On this DUF5753 domain-containing protein from Bacteroidota, the binder covered the exposed edge of a strand, a neighboring helix, and the stretch of chain that joins them. The binder was a nanobody, and it met this surface with its CDR2 and CDR3 loops and a few framework residues.

The target sequence: MAASDAVLEIPVTYRGEELVFPAQVLMTGYTHKIQVDIDGQFIMFEPDEERNYRAVLDQAQLEKGARIDIELLQAIARVLESVVK

The starting nanobody: QVQLQESGGGLVQAGGSLRLSCAASERTVSKYATGWYRQAPGKEREFVATIFKNGFEIYADSVKGRFTISRDNAKNTVYLQMNSLKPEDTAVYYCAASKGNYLFDDAYWGQGTQVTVSS

Co-folded model of the target and the binder:
């Protein structure tokens, strides 16, 4: 049946500030993806076989020339890993 | 000065696999985000995948599920396992070690290795 889309908030401490990012869990077959809203930019995070999260960027995100803050993506992934592991 | 040398490119049929290697000088892989970019004739260089010093990985959507980045810090080498290759994957693949905190930041670049996928 249709995947259950859960809405959650990802609290992240980044550069001494407490930030909260809205997120949505998307169930796909035997696994899931987490779409995180970073100031209107929706970044997909996906677990690997060891439950470490990796980011997946689509063509539009790559073509915008917008700078993607990698350190922030890593901080978000670390929070996701603490919930799942 | 960081030097990067790609290897493992070649000609392969669609559906096939190749494994690219990027051997770095010095302790590059433990200090820099190291990954792969590619450029097809007449197109701009595009991001493929990067692995960061803490092991975090980023993939372009176009290769996710087919390509896997990995590394061996002791050998100072990064790998790109490319499965289910398609003709549109044909390009020169470049290894890059990024000095910055953003994709497409200032980087050290290799000379490139040609991957050709025939139908």
């Amino acid at each position: 049946m249709a995947a259950s889309d859960a809405v959650l908030e990802i609290p992240v401490t980044y550069r001494g500030e407490e930030l909260v990012f809205p997120a949505q869990v998307l169930m796909t077959g035997y696994t899931h993806k987490i779409q995180v809203d970073i100031d209107g930019q929706f970044i997909m995070f996906e677990p690997d076989e060891e439950r470490n999260y990796r980011a997946v960027l689509d063509q539009a995100q790559l073509e915008k020339g917008a700078r993607i803050d990698i350190e922030l993506l890593q901080a978000i992934a670390r929070v996701l890993e603490s919930v799942v592991k | 000065q960081v030097q990067l040398q790609e290897s493992g490119g070649g000609l392969v049929q669609a559906g096939g696999s190749l494994r690219l290697s990027c051997a770095a000088s010095e302790r590059t892989v433990s200090k820099y985000a190291t990954g792969w970019y590619r450029q097809a004739p007449g197109k701009e260089r595009e991001f493929v995948a990067t692995i960061f010093k803490n092991g975090f990985e980023i993939y372009a959507d176009s290769v996710k599920g087919r390509f896997t980045i990995s590394r061996d810090n002791a050998k100072n080498t990064v790998y790109l396992q490319m499965n289910s290759l398609k003709p549109e994957d044909t390009a020169v693949y470049y290894c890059a070690a990024s000095k910055g905190n953003y994709l497409f930041d200032d980087a050290y670049w290799g000379q490139g290795t040609q991957v050709t996928v025939s139908s």

All structures and outcomes here are a model's predictions, plausible but untested by experiment. Residues are numbered sequentially along each chain, without an antibody scheme. Each variant made one replacement in the working design, the best nanobody up to that point.

The first variant put tyrosine in place of Asp105, a CDR3 residue that formed a salt bridge with the target's Arg67. Relative to the start, predicted affinity was sharply lowered. The model could not settle on a bound arrangement, so the cause is uncertain, but a bulky, neutral ring may be a poor partner for that arginine.

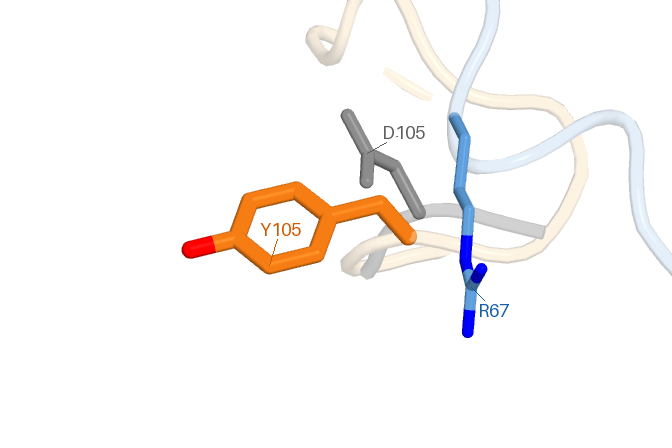
Tyrosine (orange) in place of Asp105 (gray), with the target's Arg67 in blue. Throughout, dashed lines are the polar contacts of just the one model drawn; the text goes by what most predictions agree on, which may be fewer bonds.

Next came leucine in place of Phe56 in CDR2, whose ring lay against the target's Phe45, Arg54, Leu73, Gln74 and Ala77. The consequence was stronger predicted binding, and this became the working design. Leucine still touched Arg54, Leu73 and Ala77, while the binder's Lys53 gained a backbone hydrogen bond to Gln74. A smaller hydrophobic side chain probably fitted more easily between strand and helix.

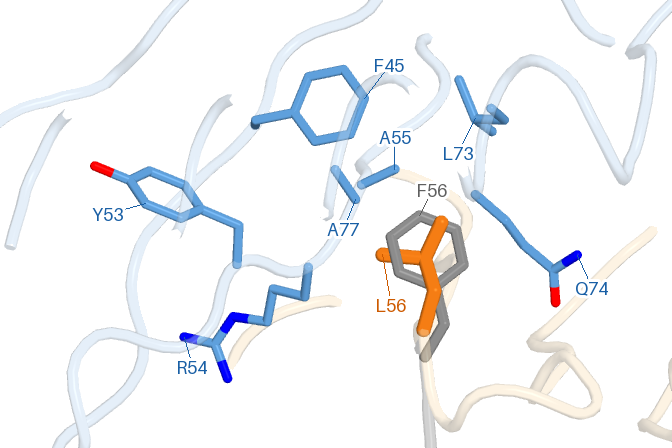
Leucine in place of Phe56, among target residues including Phe45, Arg54, Leu73 and Ala77.

Nearby in CDR2, Phe52 rested on Ile70, Leu73 and Gln74 of the target helix. With leucine in place of Phe52, computed affinity stayed about where it was, and the replacement was not kept. Leucine reached Ile70 and Gln74, suggesting that the ring was dispensable.

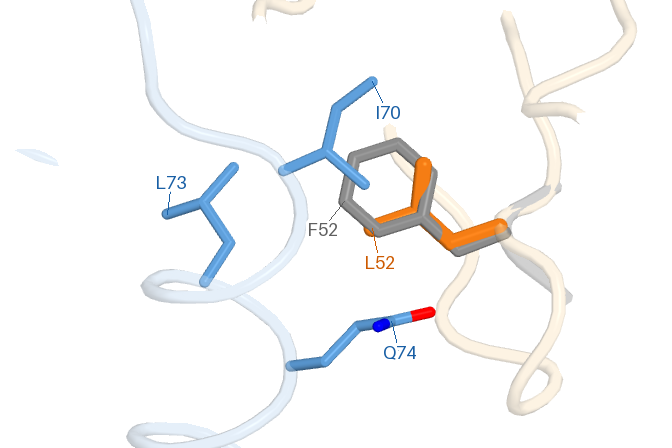
Leucine in place of Phe52, beside the target's Ile70, Leu73 and Gln74.

Consider glycine in place of Glu57, a CDR2 residue hydrogen-bonded backbone to backbone with the target's Ala55. Predicted affinity was greatly lowered, and no reliable complex emerged. Glycine can make the same bond, but its flexibility may have unsettled the pairing of the strands.

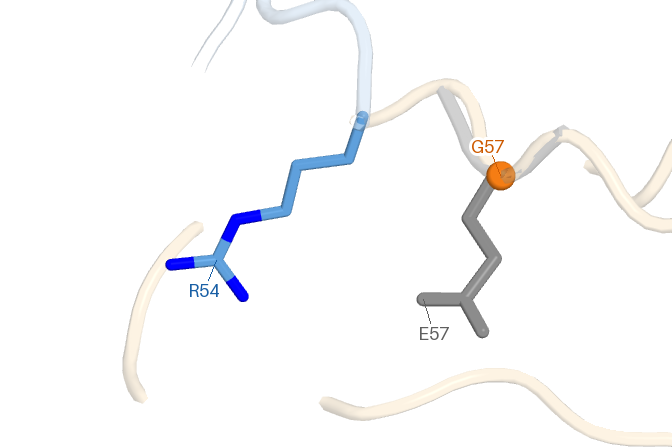
Glycine in place of Glu57, near the target's Arg54.

Another variant had tryptophan in place of Leu56, which touched the target's Arg54, Leu73 and Ala77. The result was much weaker modelled binding. The nanobody could not be placed with confidence, plausibly because the double ring was too large for the space.

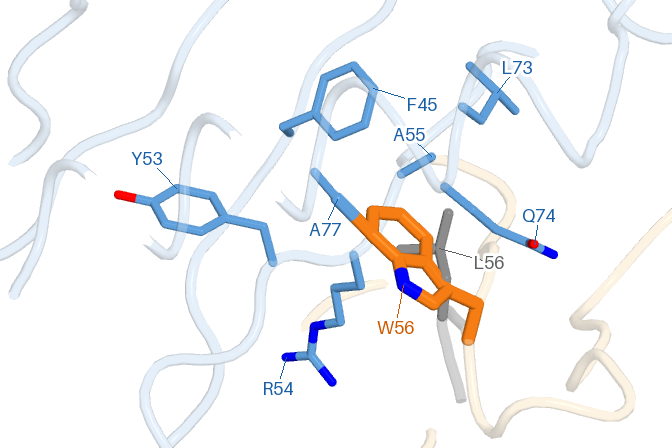
Tryptophan in place of Leu56, with the target's Phe45, Arg54, Leu73 and Ala77.

Lys53 in CDR2 made a salt bridge with the target's Glu71 and a backbone hydrogen bond to its Gln74. With histidine in place of Lys53, predicted affinity fell steeply. Histidine found no lasting contact, and the binder's Phe52 came away from the target's Leu73 and Gln74. The damage may have come from this wider loosening of the loop more than from the lost charge.

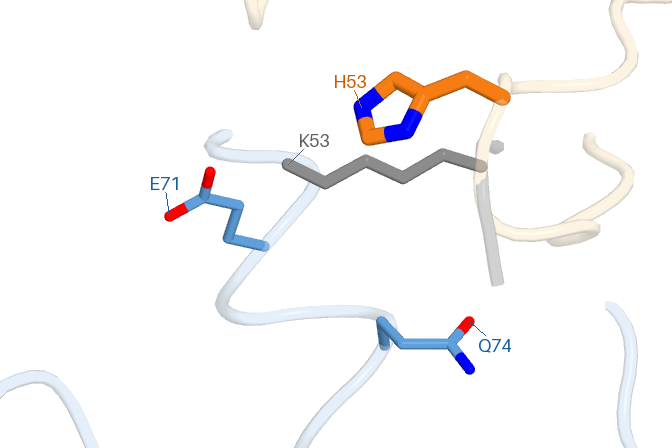
Histidine in place of Lys53, with the target's Glu71 and Gln74.

Then came methionine in place of Tyr59, a CDR2 residue that leaned on the target's Arg54 and paired its backbone with Ala55 and Leu57. Against the working design, expected affinity was far lower. The backbone bonds survived but the Arg54 contact did not, which suggests that strand pairing alone was not enough here.

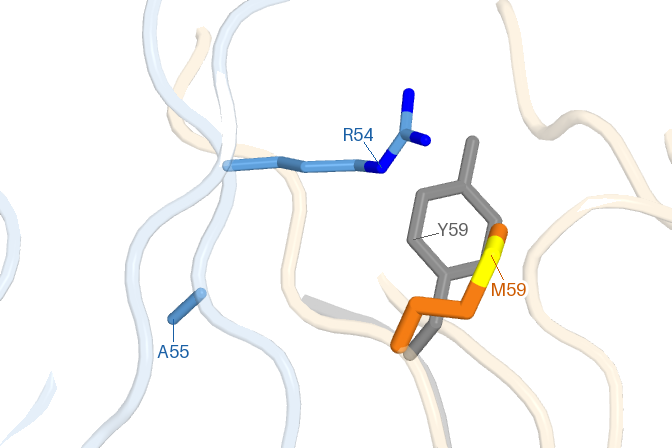
Methionine in place of Tyr59, alongside the target's Arg54 and Ala55.

In CDR3, lysine went in place of Tyr102, which lay along the target's loop at Arg67, Ile68 and Asp69. Predicted binding was severely weakened, and the model offered no dependable complex. Lysine lacks the broad face of a ring, and its charge may also have been unwelcome near Arg67.

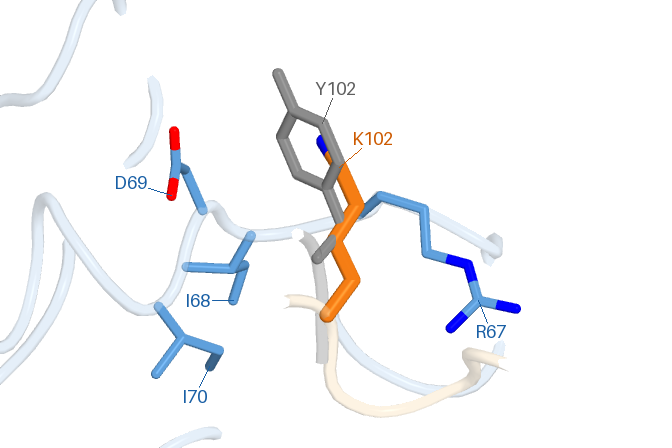
Lysine in place of Tyr102, by the target's Arg67, Ile68, Asp69 and Ile70.

The working design still had Phe52 against the target's Ile70, Leu73 and Gln74. With alanine in place of Phe52, predicted affinity rose, and the replacement was carried forward alongside Leu56. Alanine touched only Gln74, but the binder's Ile58 now reached Ile70 and its Leu56 reached Gln74, although its Phe104 left the target's Leu57 and Leu62. Removing the bulk, much of which leucine had retained, may have let the rest of CDR2 settle against the helix.

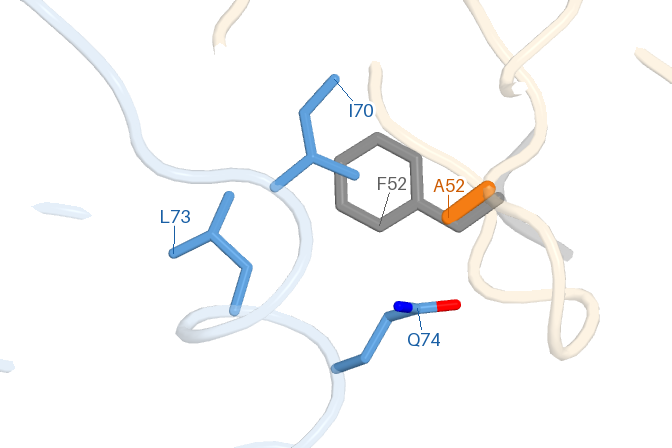
Alanine in place of Phe52, with the target's Ile70, Leu73 and Gln74.

Consider aspartate in place of Tyr59, the residue resting on the target's Arg54. Relative to the new working design, computed affinity was neither clearly raised nor lowered, so tyrosine stayed. Aspartate kept the backbone bonds and formed a salt bridge with Arg54. Apparently either a ring or an opposite charge could engage this arginine, and methionine had offered neither.

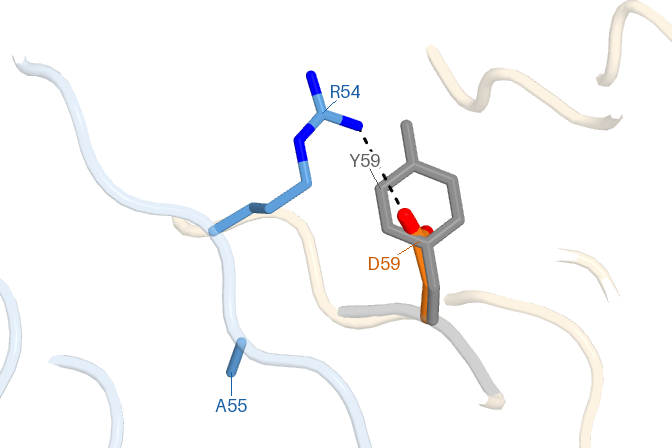
Aspartate in place of Tyr59, next to the target's Arg54 and Ala55.

One residue earlier in CDR2, phenylalanine went in place of Ile58, which nestled among the target's Ala55, Leu57 and Ile70. The consequence was a large loss in predicted binding. The ring kept Ala55 and Ile70 and added Ile68 and Leu73, but it gave up Leu57, and the binder's Asp61 lost its hydrogen bond to the target's Gln59. The larger side chain may have shifted the neighboring stretch out of position.

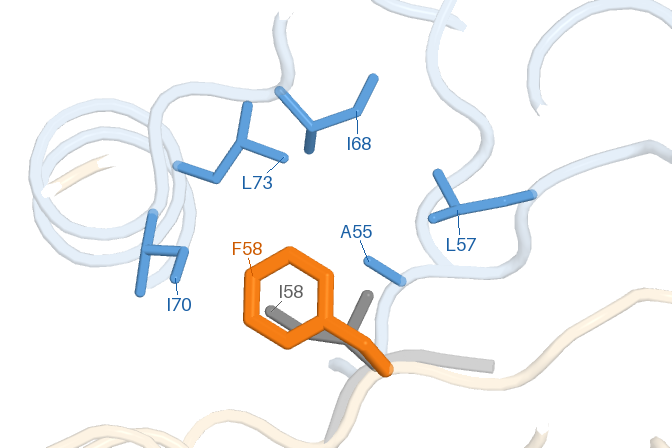
Phenylalanine in place of Ile58, amid the target's Ala55, Leu57, Ile68, Ile70 and Leu73.

The binder's Lys53 still held its salt bridge to the target's Glu71 and its backbone bond to Gln74. With arginine in place of Lys53, modelled affinity hardly moved, and lysine was retained. Arginine kept only the salt bridge, which seemed enough to hold this part of the loop.

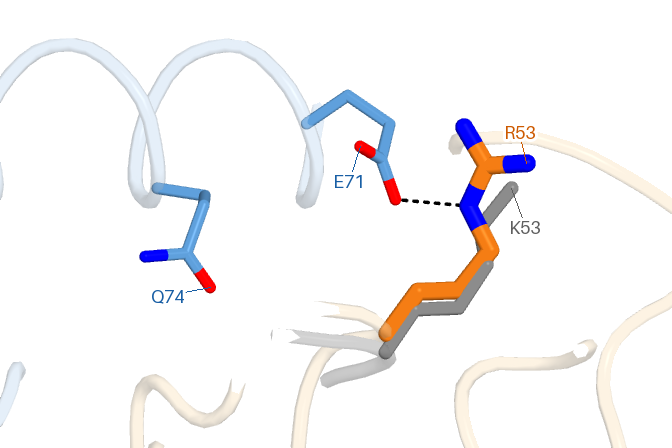
Arginine in place of Lys53, near the target's Glu71 and Gln74.

Back in CDR3, a variant had glutamate in place of Asp105, the partner of the target's Arg67. Predicted affinity was about level with that of the working design, which kept its aspartate. The salt bridge persisted, so the longer acid appeared to do the same job.

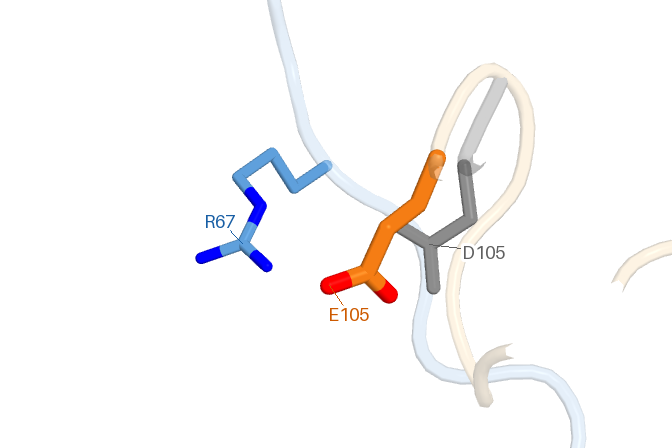
Glutamate in place of Asp105, with the target's Arg67.

Next was valine in place of Leu56, which by now touched the target's Arg54, Leu73, Gln74 and Ala77. Expected binding was roughly preserved, and leucine remained. Valine reached only Gln74 and Ala77, and the binder's Asp105 lost its salt bridge. New contacts from the binder's Asn54 to the target's Gln74 and Arg78 may have made up the difference.

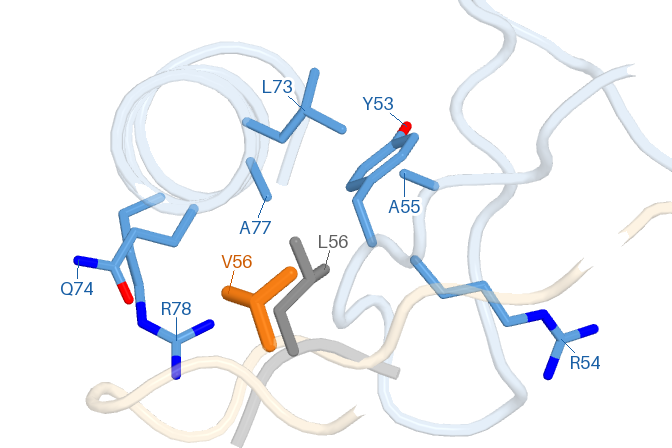
Valine in place of Leu56, with the target's Arg54, Leu73, Gln74, Ala77 and Arg78.

At the same site between the target's strand and helix, arginine went in place of Leu56. With it, predicted affinity fell a long way, and no trustworthy arrangement was found. A long, positive side chain probably suited neither the hydrophobic Leu73 and Ala77 of the target nor its nearby arginines.

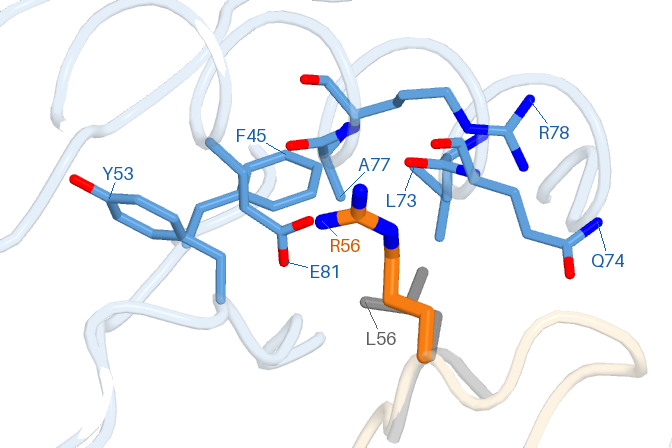
Arginine in place of Leu56, laid onto the earlier design's pose, with target residues including Phe45, Leu73, Ala77 and Arg78.

Consider leucine in place of Lys53, the residue in contact with the target's Glu71 and Gln74. Predicted affinity was neither appreciably raised nor lowered, and the working design stood. Leucine lost the salt bridge but kept the backbone bond to Gln74, so the charge looked optional. Both tolerated replacements here retained some link to the helix, whereas histidine, tried while Phe52 was still present, had none.

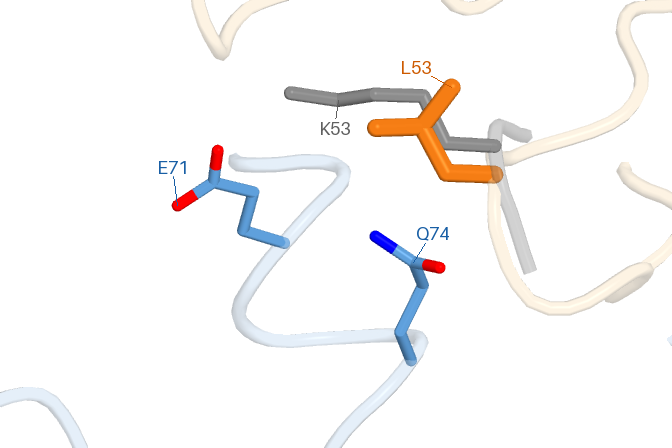
Leucine in place of Lys53, beside the target's Glu71 and Gln74.

The best design overall carried alanine in place of Phe52 and leucine in place of Phe56. Its interface was modelled with confidence, and it was predicted to bind far better than the start.

Its sequence: QVQLQESGGGLVQAGGSLRLSCAASERTVSKYATGWYRQAPGKEREFVATIAKNGLEIYADSVKGRFTISRDNAKNTVYLQMNSLKPEDTAVYYCAASKGNYLFDDAYWGQGTQVTVSS

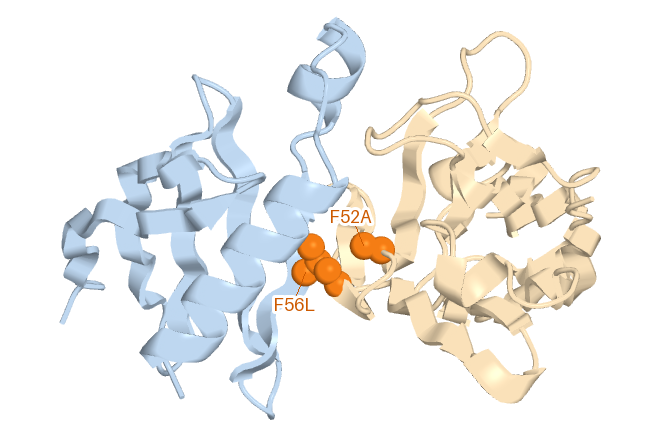
The final complex, with the target in pale blue, the binder in pale orange, and the side chains that differ from the start as orange spheres.

For this target, the predictions favored a binder that paired the backbone of residues 57 to 61 with the strand edge at Ala55 and Leu57. Along that stretch of the binder, they favored isoleucine at 58 and a side chain at 59 that could engage the target's Arg54, either tyrosine or aspartate. Facing the helix, they preferred modest size: alanine at 52, and leucine or valine at 56. Position 53 accepted lysine, arginine or leucine. In CDR3, they favored tyrosine at 102 against the target's loop and an acid at 105 near its Arg67.

The choices to avoid, by the same predictions, were large rings at 56 or 58, arginine at 56, glycine at 57, methionine at 59, histidine at 53, lysine at 102 and tyrosine at 105.